Nanobody Binding at an Acidic Loop of a Carrier Domain-Containing Protein

An aspartate, the second of an adjacent pair in a surface loop, is the most distinctive residue of this site: the starting nanobody meets it with both backbone and side-chain hydrogen bonds. It belongs to our target, a carrier domain-containing protein from Streptomycetaceae, of which the sequence below may be one domain.

Target sequence: MGESFVLNAESDEPTPTEARVTAIWAEVLQHDAFGPDDNFFAVGGHSMTATLVTYQLRDEWGVEFPLTLIFEHSTVRELASMIDRAKAEAVDSDTVTG

Starting nanobody: EVQLLESGGGLVQPGGSLRLSCAASYFTFSSYAMSWVRQAPGKGPEWVSAISGIIGTTDYADSVKGRFTISRDNSKNTLYLQMNSLRAEDTAVYYCAKLRSWSTRTISYRGQGTLVTVSS

Predicted starting complex, target first:
């Protein structure tokens, strides 16, 4: 049963995952001068801090993210989207193995 | 919808001072870096200054460094721009802006603006 109408006035608020990724970046980078579409490396990130972020993301979500993660998904928005998809796929895998 | 309402503009003589305010509503103000952008008559927009959401890291265009001070009060959802030692070339409409990207100075929303005229 599909929705016939969707009328939403959604605020431009960070998702819960975006908020957590933002907090991890701020802790590792030691500043919060960035938004969700900033490239990690353009706001003071480098390979060592990318590694630290990846380890904290592993700890936060219990997923063995590859160390190339931040290079492949360089913004808070991209990372949060990827993490949410990975969580959804893990739930589906537990109920329906593909 | 995001709302940004600027105030405090007016006519001021060269060397004078003004303080601009921007009242923010309908978003979590402290979660976002904010910026001031200005547009002089017949010119394109010019980035002026930015401030991060919580820590309060600031940055300024070279043309205003040492004369302008950006600040925010997260408890009042308000962004400020203290403008000192004003010059004729500071004449512009000043816009409060919510940043989408700090590094590229990309904005997601700006207000209606407040006019600052620096003239003798």
């Amino acid at each position: 049963m599909g929705e016939s109408f969707v009328l939403n006035a959604e605020s431009d608020e960070p998702t819960p995952t975006e908020a957590r990724v933002t907090a991890i970046w701020a802790e590792v980078l030691q500043h919060d001068a960035f938004g969700p579409d900033d490239n990690f490396f353009a706001v003071g990130g480098h390979s060592m801090t990318a590694t630290l972020v990846t380890y904290q993301l592993r700890d936060e979500w219990g997923v063995e993210f590859p160390l190339t993660l931040i290079f492949e998904h360089s913004t808070v928005r991209e990372l949060a989207s990827m993490i949410d998809r990975a969580k959804a796929e893990a739930v589906d895998s537990d109920t329906v193995t593909g | 919808e995001v709302q940004l309402l600027e105030s405090g503009g007016g006519l001021v003589q060269p060397g004078g001072s003004l303080r601009l305010s921007c009242a923010a509503s309908y978003f979590t103000f402290s979660s976002y870096a904010m910026s001031w952008v200005r547009q002089a008559p017949g010119k394109g927009p010019e980035w002026v200054s930015a401030i991060s959401g919580i820590i309060g890291t600031t940055d300024y265009a070279d043309s205003v460094k040492g004369r302008f001070t950006i600040s925010r009060d997260n408890s009042k959802n308000t962004l400020y721009l203290q403008m000192n030692s004003l010059r004729a070339e500071d004449t512009a409409v000043y816009y409060c802006a919510k940043l989408r990207s700090w590094s590229t100075r990309t904005i997601s929303y700006r207000g209606q603006g407040t006019l600052v005229t620096v003239s003798s």

All structures and binding effects here are calculated, and only experiment could confirm them.

At the start, the binder's CDR3 hydrogen-bonds to that aspartate, target D38, and forms a salt bridge with target D37. CDR2 lies along target H31, D32 and A33, while CDR1 meets target D12, E13 and P14. Mutations are always in the binder, and each candidate is compared with the parent, the best design so far.

1. R100H replaces a CDR3 arginine that lies against target D37 and forms a salt bridge with it. The mutation is predicted to destabilize the complex, so the parent stays. No reliable binding geometry emerges for the candidate. Histidine is shorter than arginine and mostly neutral, so it probably cannot maintain the charge pair.

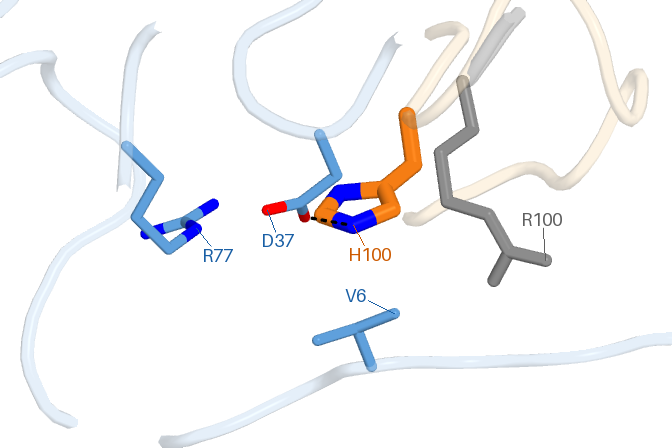
R100H, with the old side chain in gray, the new one in orange and target V6, D37 and R77 in blue. In every panel, a dashed line is a polar contact in that particular model; some don't hold up in repeat predictions, and the text doesn't count them.

2. I55M changes a CDR2 residue that rests on target H31 and D32 and hydrogen-bonds to the latter through its backbone. The candidate is superior by the score and becomes the parent. Methionine keeps these contacts and also reaches target Q30, which suggests that a longer, unbranched side chain covers this stretch of loop better.

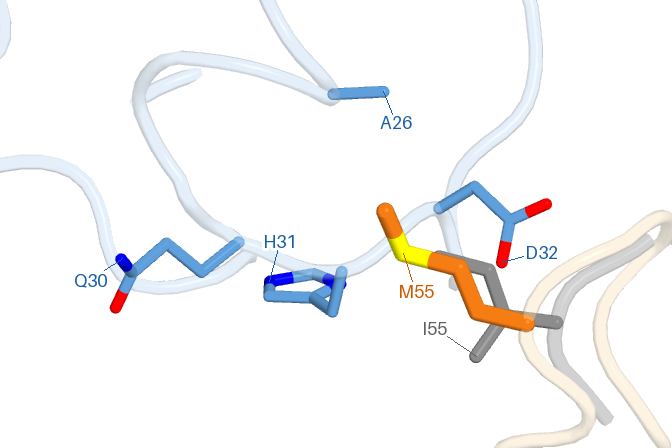
I55M beside target A26, Q30, H31 and D32.

3. S101D/T106N alters CDR3, where binder S101 hydrogen-bonds to target D38 and binder T106 has no lasting contact. The pair is predicted to destabilize the complex greatly and is dropped. The candidate cannot be placed with confidence. Repulsion between the new aspartate and target D37 and D38 is plausible, though this comparison does not separate the mutations.

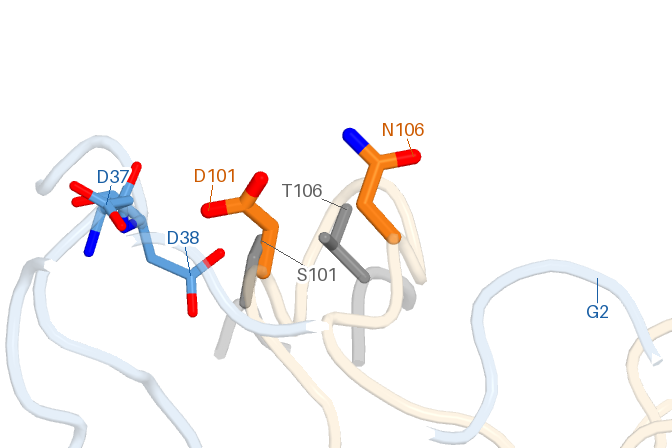
S101D/T106N with target G2, D37 and D38.

4. S101N exchanges the same serine, a partner of target D38, for a neutral amide. By the score this candidate is inferior, and serine stays. Asparagine touches target D37 and D38, but its hydrogen bond now goes to the backbone of D37. The new bond apparently does not make up for the original one.

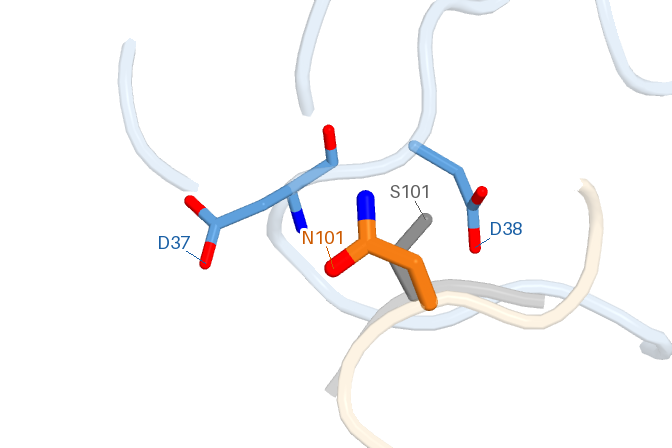
S101N next to target D37 and D38.

5. T104S removes a methyl group from a CDR3 residue that only grazes target D38. The change is predicted to destabilize the complex and is not kept. Serine grazes the same residue, so the contacts do not explain the loss.

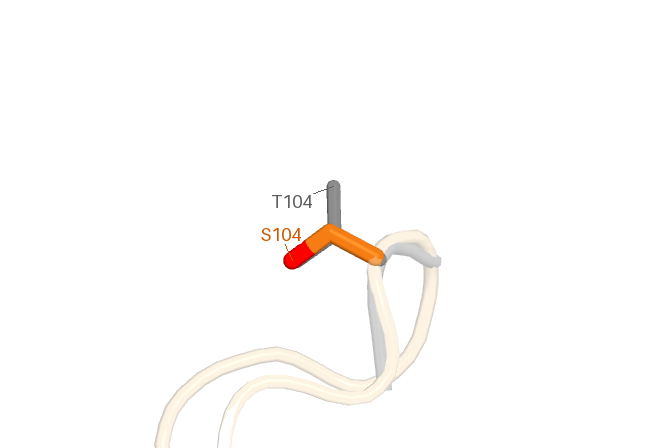
T104S, with no target residue near enough to be drawn.

6. I54F/S108D changes binder I54 in CDR2, whose backbone hydrogen-bonds to target D32, and binder S108 in CDR3, which brushes target V6. The candidate is far inferior by the score and is set aside. Its position on the target is uncertain. Either the bulky ring or the added negative charge near an acidic target could be responsible.

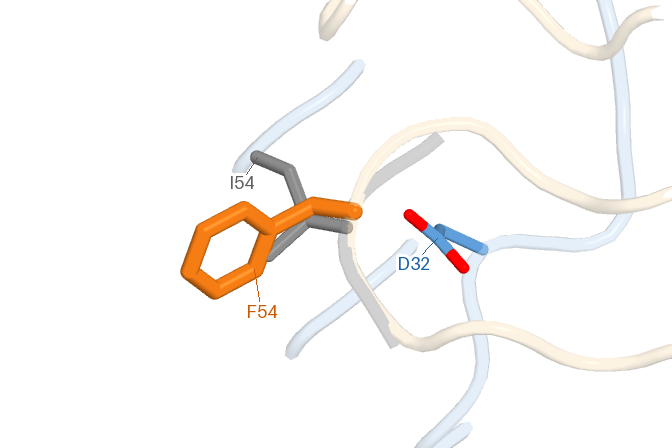
I54F near target D32.

7. S52N/M55Y enlarges two CDR2 residues. Binder S52 hydrogen-bonds to target D32 and touches target A33, while binder M55 covers target Q30 to D32. Together the mutations are predicted to destabilize the complex strongly, and the parent stands. No dependable pose is found. Crowding against the target loop is a reasonable guess, but neither mutation can be singled out.

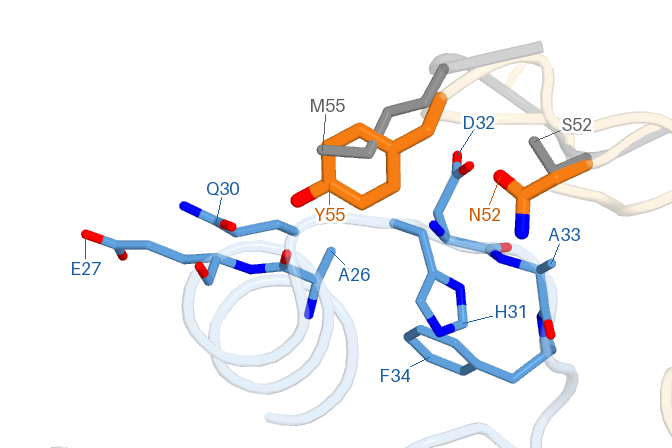
S52N/M55Y laid onto the parent's pose, with target residues including Q30, H31, D32 and A33.

8. W102Y/T106N returns to CDR3. Binder W102 lies against target A33 and F34, with its backbone bonded to target D38, whereas binder T106 has no regular partner. The result is far inferior by the score, and both mutations are discarded. The new contacts cannot be assigned. Suspicion falls on losing the tryptophan, given its place in the interface, although the pair cannot establish this.

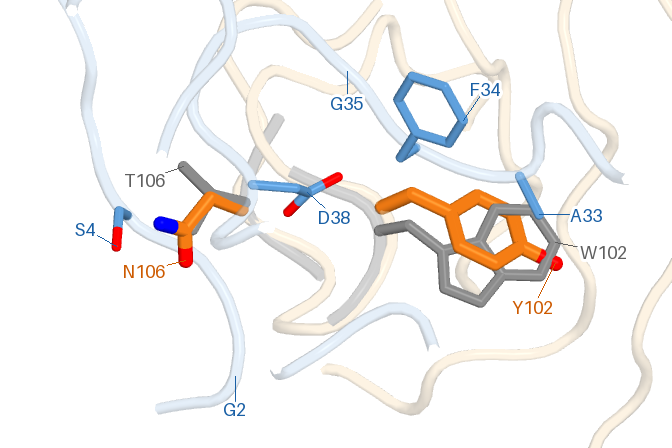
W102Y/T106N with target residues including A33, F34, G35 and D38.

9. S103G removes the side chain of a CDR3 serine that touches target A42 and hydrogen-bonds to target D38 through both hydroxyl and backbone. A large destabilization of the complex is predicted, so serine remains. The candidate has no well-defined placement. Glycine lacks the hydroxyl and may also loosen the loop that holds the target aspartate.

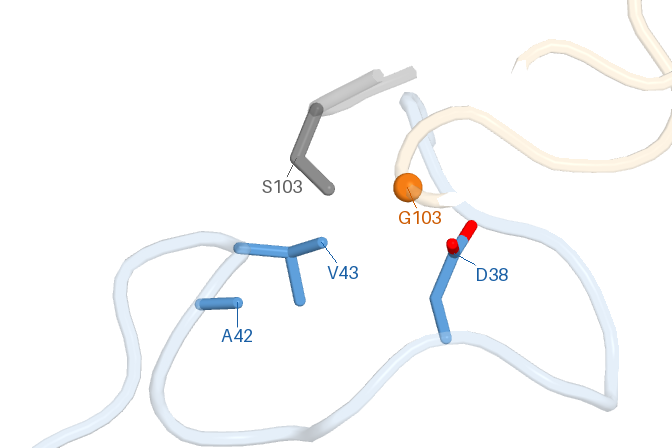
S103G with target D38, A42 and V43.

10. W102Y, now alone, replaces the indole that rests on target A33 and F34. This candidate is far inferior by the score and is not carried forward. Its geometry is unresolved, but the mutation clearly suffices for a large loss without T106N. Tyrosine's smaller, more polar ring probably fits this surface less well.

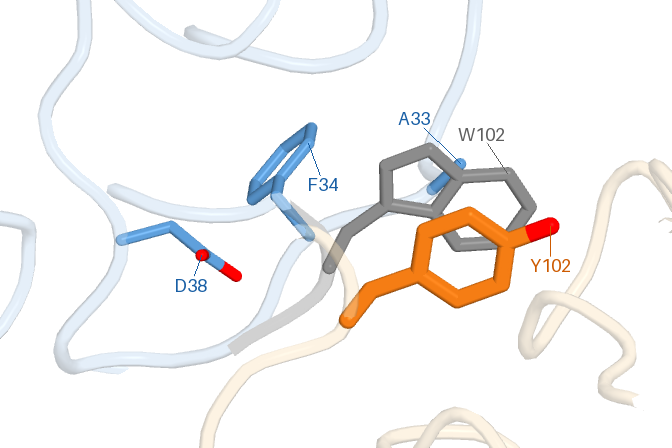
W102Y beside target A33, F34 and D38.

11. S103D puts a carboxylate in place of the hydroxyl that bonds to target D38. It is predicted to destabilize the complex severely, and the parent is retained. There is no trustworthy pose to inspect, though repulsion between the aspartates is likely. Taken with the glycine result, this suggests that the position needs a small hydrogen-bond donor.

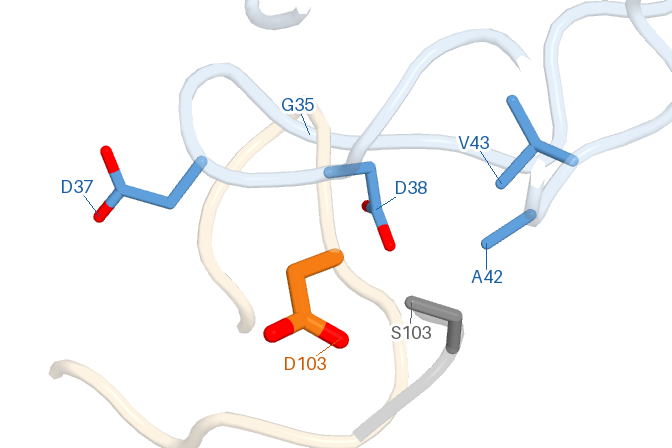
S103D superimposed on the parent's pose, with target G35, D37, D38, A42 and V43.

12. S101Y/S108N replaces two CDR3 serines, the first bonded to target D38 and the second just skimming target V6. By the score the candidate is far inferior, and it is dropped. No convincing arrangement of the complex is obtained. Tyrosine may be too large for the space beside the acidic loop, but S108N could contribute too.

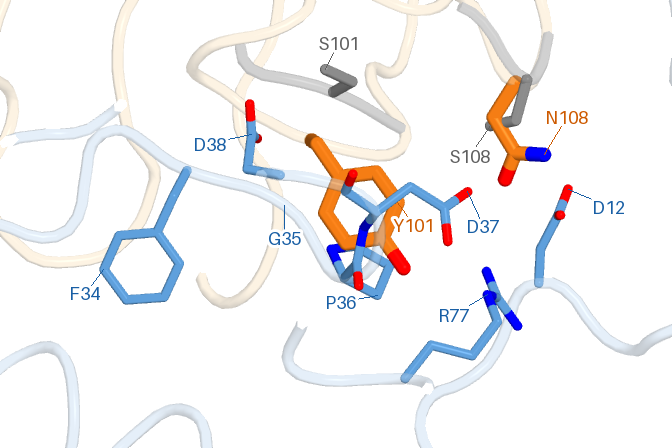
S101Y/S108N overlaid on the parent's pose, with target residues including D12, P36, D37 and D38.

13. A33P/G53P introduces prolines at binder A33 in CDR1, which has no consistent contact, and binder G53 in CDR2, which scarcely meets target D32. The pair is predicted to stabilize the complex greatly and gives the new parent. Binder P33 now sits against target F34 and G35, and binder P53 against target D32. Binder Y32 trades its hydrogen bond to the target D12 backbone for contact with target P36. Binder R100 gains a backbone-to-backbone bond with target D37, while binder K98 loses its salt bridge to target D12. The prolines may stiffen the binder's loops and seat them more closely, though their separate shares are unknown.

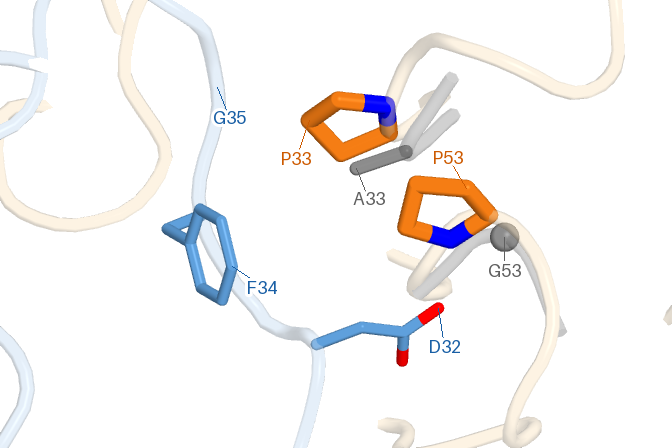
A33P/G53P with target D32, F34 and G35.

14. S101D is made alone on this parent, where the serine still hydrogen-bonds to target D38. The candidate is far inferior by the score and is rejected. The aspartate touches target D37 and brings its charge close to target D38, and the binder shifts. Its bonds to target D12 return, but CDR1 contacts with target P14, F34 and P36 are lost. Like-charge repulsion is the probable cause.

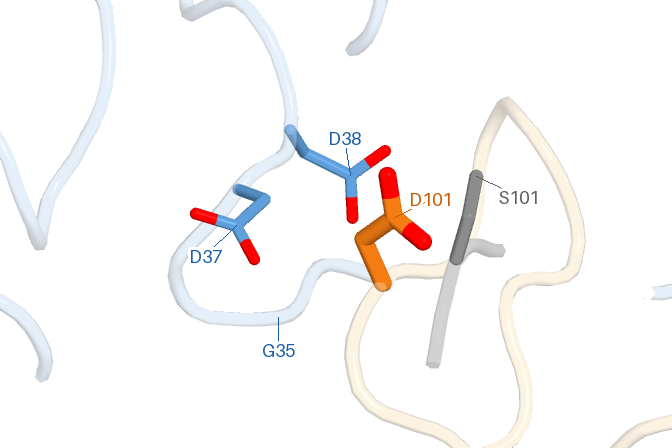
S101D beside target G35, D37 and D38.

15. Y26G strips the ring from a CDR1 residue in marginal contact with target D12. The predicted stability of the complex is about the same, and the parent keeps its tyrosine. Glycine makes equally marginal contact, so the ring seems to contribute little.

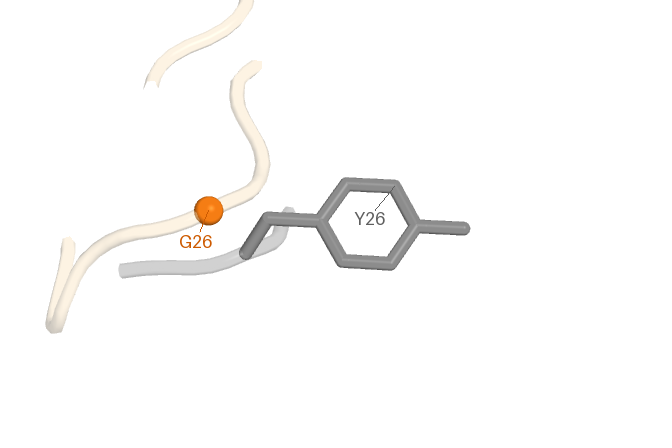
Y26G, with no target residue close enough to appear.

16. S31Y/T57I changes binder S31 in CDR1, which touches target P14, and binder T57 in CDR2, which touches target A33. The candidate is superior by the score and takes over as parent. Both contacts persist. Tyrosine also lies against the helical target residue T22 and hydrogen-bonds to it, while isoleucine adds target H31. Wider coverage probably explains the gain, which may come from either mutation or both.

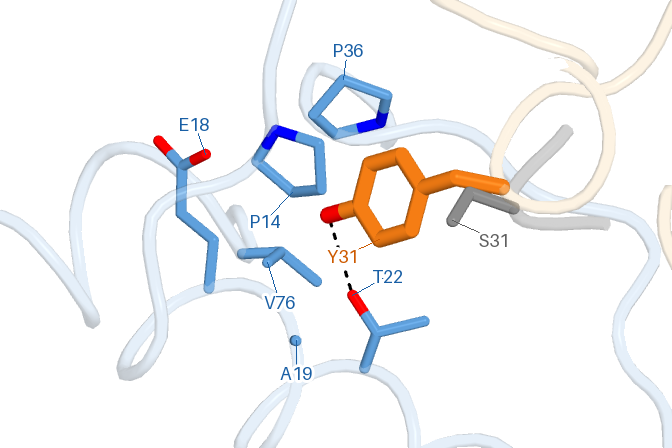
S31Y with target residues including P14, E18, A19 and T22.

17. T28F/S108T alters binder T28 in CDR1, which hydrogen-bonds to target E13, and binder S108, which in this parent brushes target L7. The combination is predicted to destabilize the complex strongly and is not adopted. Phenylalanine rests on target E13 and P14 without the hydrogen bond, and the new threonine only grazes target D12. Losing a polar partner for the glutamate is the likelier cause, although neither mutation is tested alone.

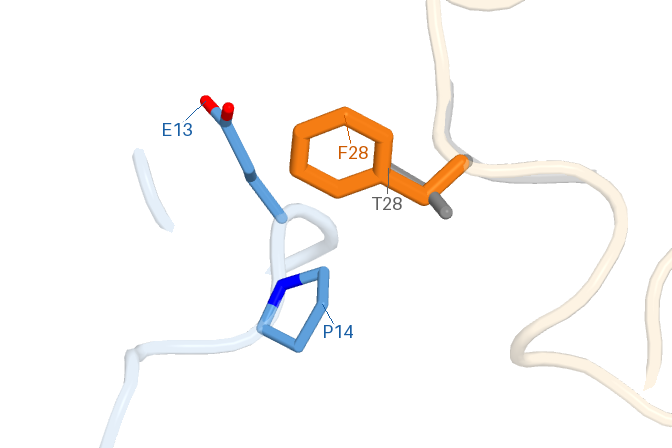
T28F next to target E13 and P14.

18. S101N/W102Y combines two CDR3 mutations seen earlier. The serine touches target D37 and bonds to target D38, and the tryptophan covers target A33 and F34. This candidate is far inferior by the score, leaving the parent in place. Asparagine again bonds to the target D37 backbone instead of D38, while tyrosine keeps the tryptophan's partners. Each mutation is unfavorable alone on an earlier parent, so both may contribute: touching the same residues need not mean fitting them equally well.

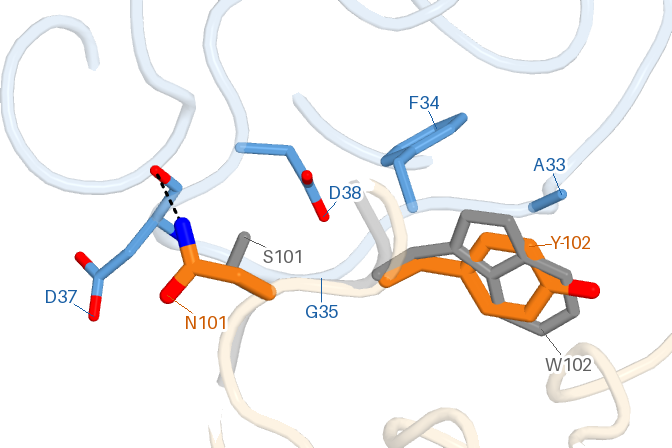
S101N/W102Y with target A33, F34, G35, D37 and D38.

19. F27M puts a flexible chain in place of a CDR1 ring that hardly reaches target E13. The candidate is about level with the parent by the score, and phenylalanine stays. Methionine makes similarly faint contact, consistent with a minor role at the interface.

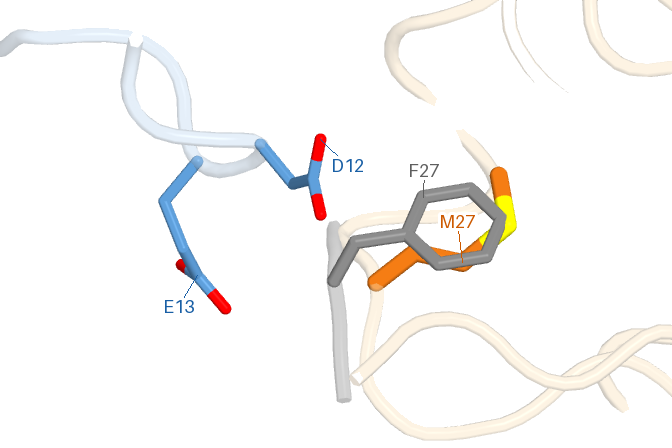
F27M near target D12 and E13.

The best design overall is candidate 16, which carries S31Y/A33P/G53P/I55M/T57I. It is far superior to the start by the score, and its interface is predicted with confidence.

Final nanobody: EVQLLESGGGLVQPGGSLRLSCAASYFTFSYYPMSWVRQAPGKGPEWVSAISPIMGITDYADSVKGRFTISRDNSKNTLYLQMNSLRAEDTAVYYCAKLRSWSTRTISYRGQGTLVTVSS

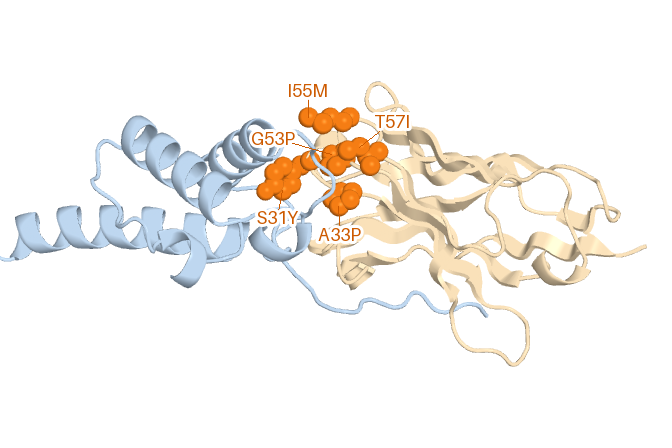
The final complex, with the target in pale blue, the binder in pale orange and the side chains that differ from the start as orange spheres.

The predictions favor a binder that follows the target loop from Q30 to D38 and complements its acids. In CDR3, that means arginine at 100 to pair with target D37, small hydroxyl donors at 101 and 103 for target D38, and tryptophan at 102 over target A33 and F34. The favored design also keeps hydroxyls at binder 28 and 52, for target E13 and D32 respectively, although the evidence there comes from paired mutations.

Around these polar contacts, the predictions favor added packing: methionine at binder 55, prolines together at 33 and 53, and tyrosine at 31 together with isoleucine at 57. Binder positions 26 and 27 tolerate the changes tried, while threonine is preferred to serine at 104 for no evident reason. The changes to avoid, by these predictions, are negative charge at binder 101 or 103, a larger side chain at 101, glycine at 103, and the seemingly mild R100H and W102Y.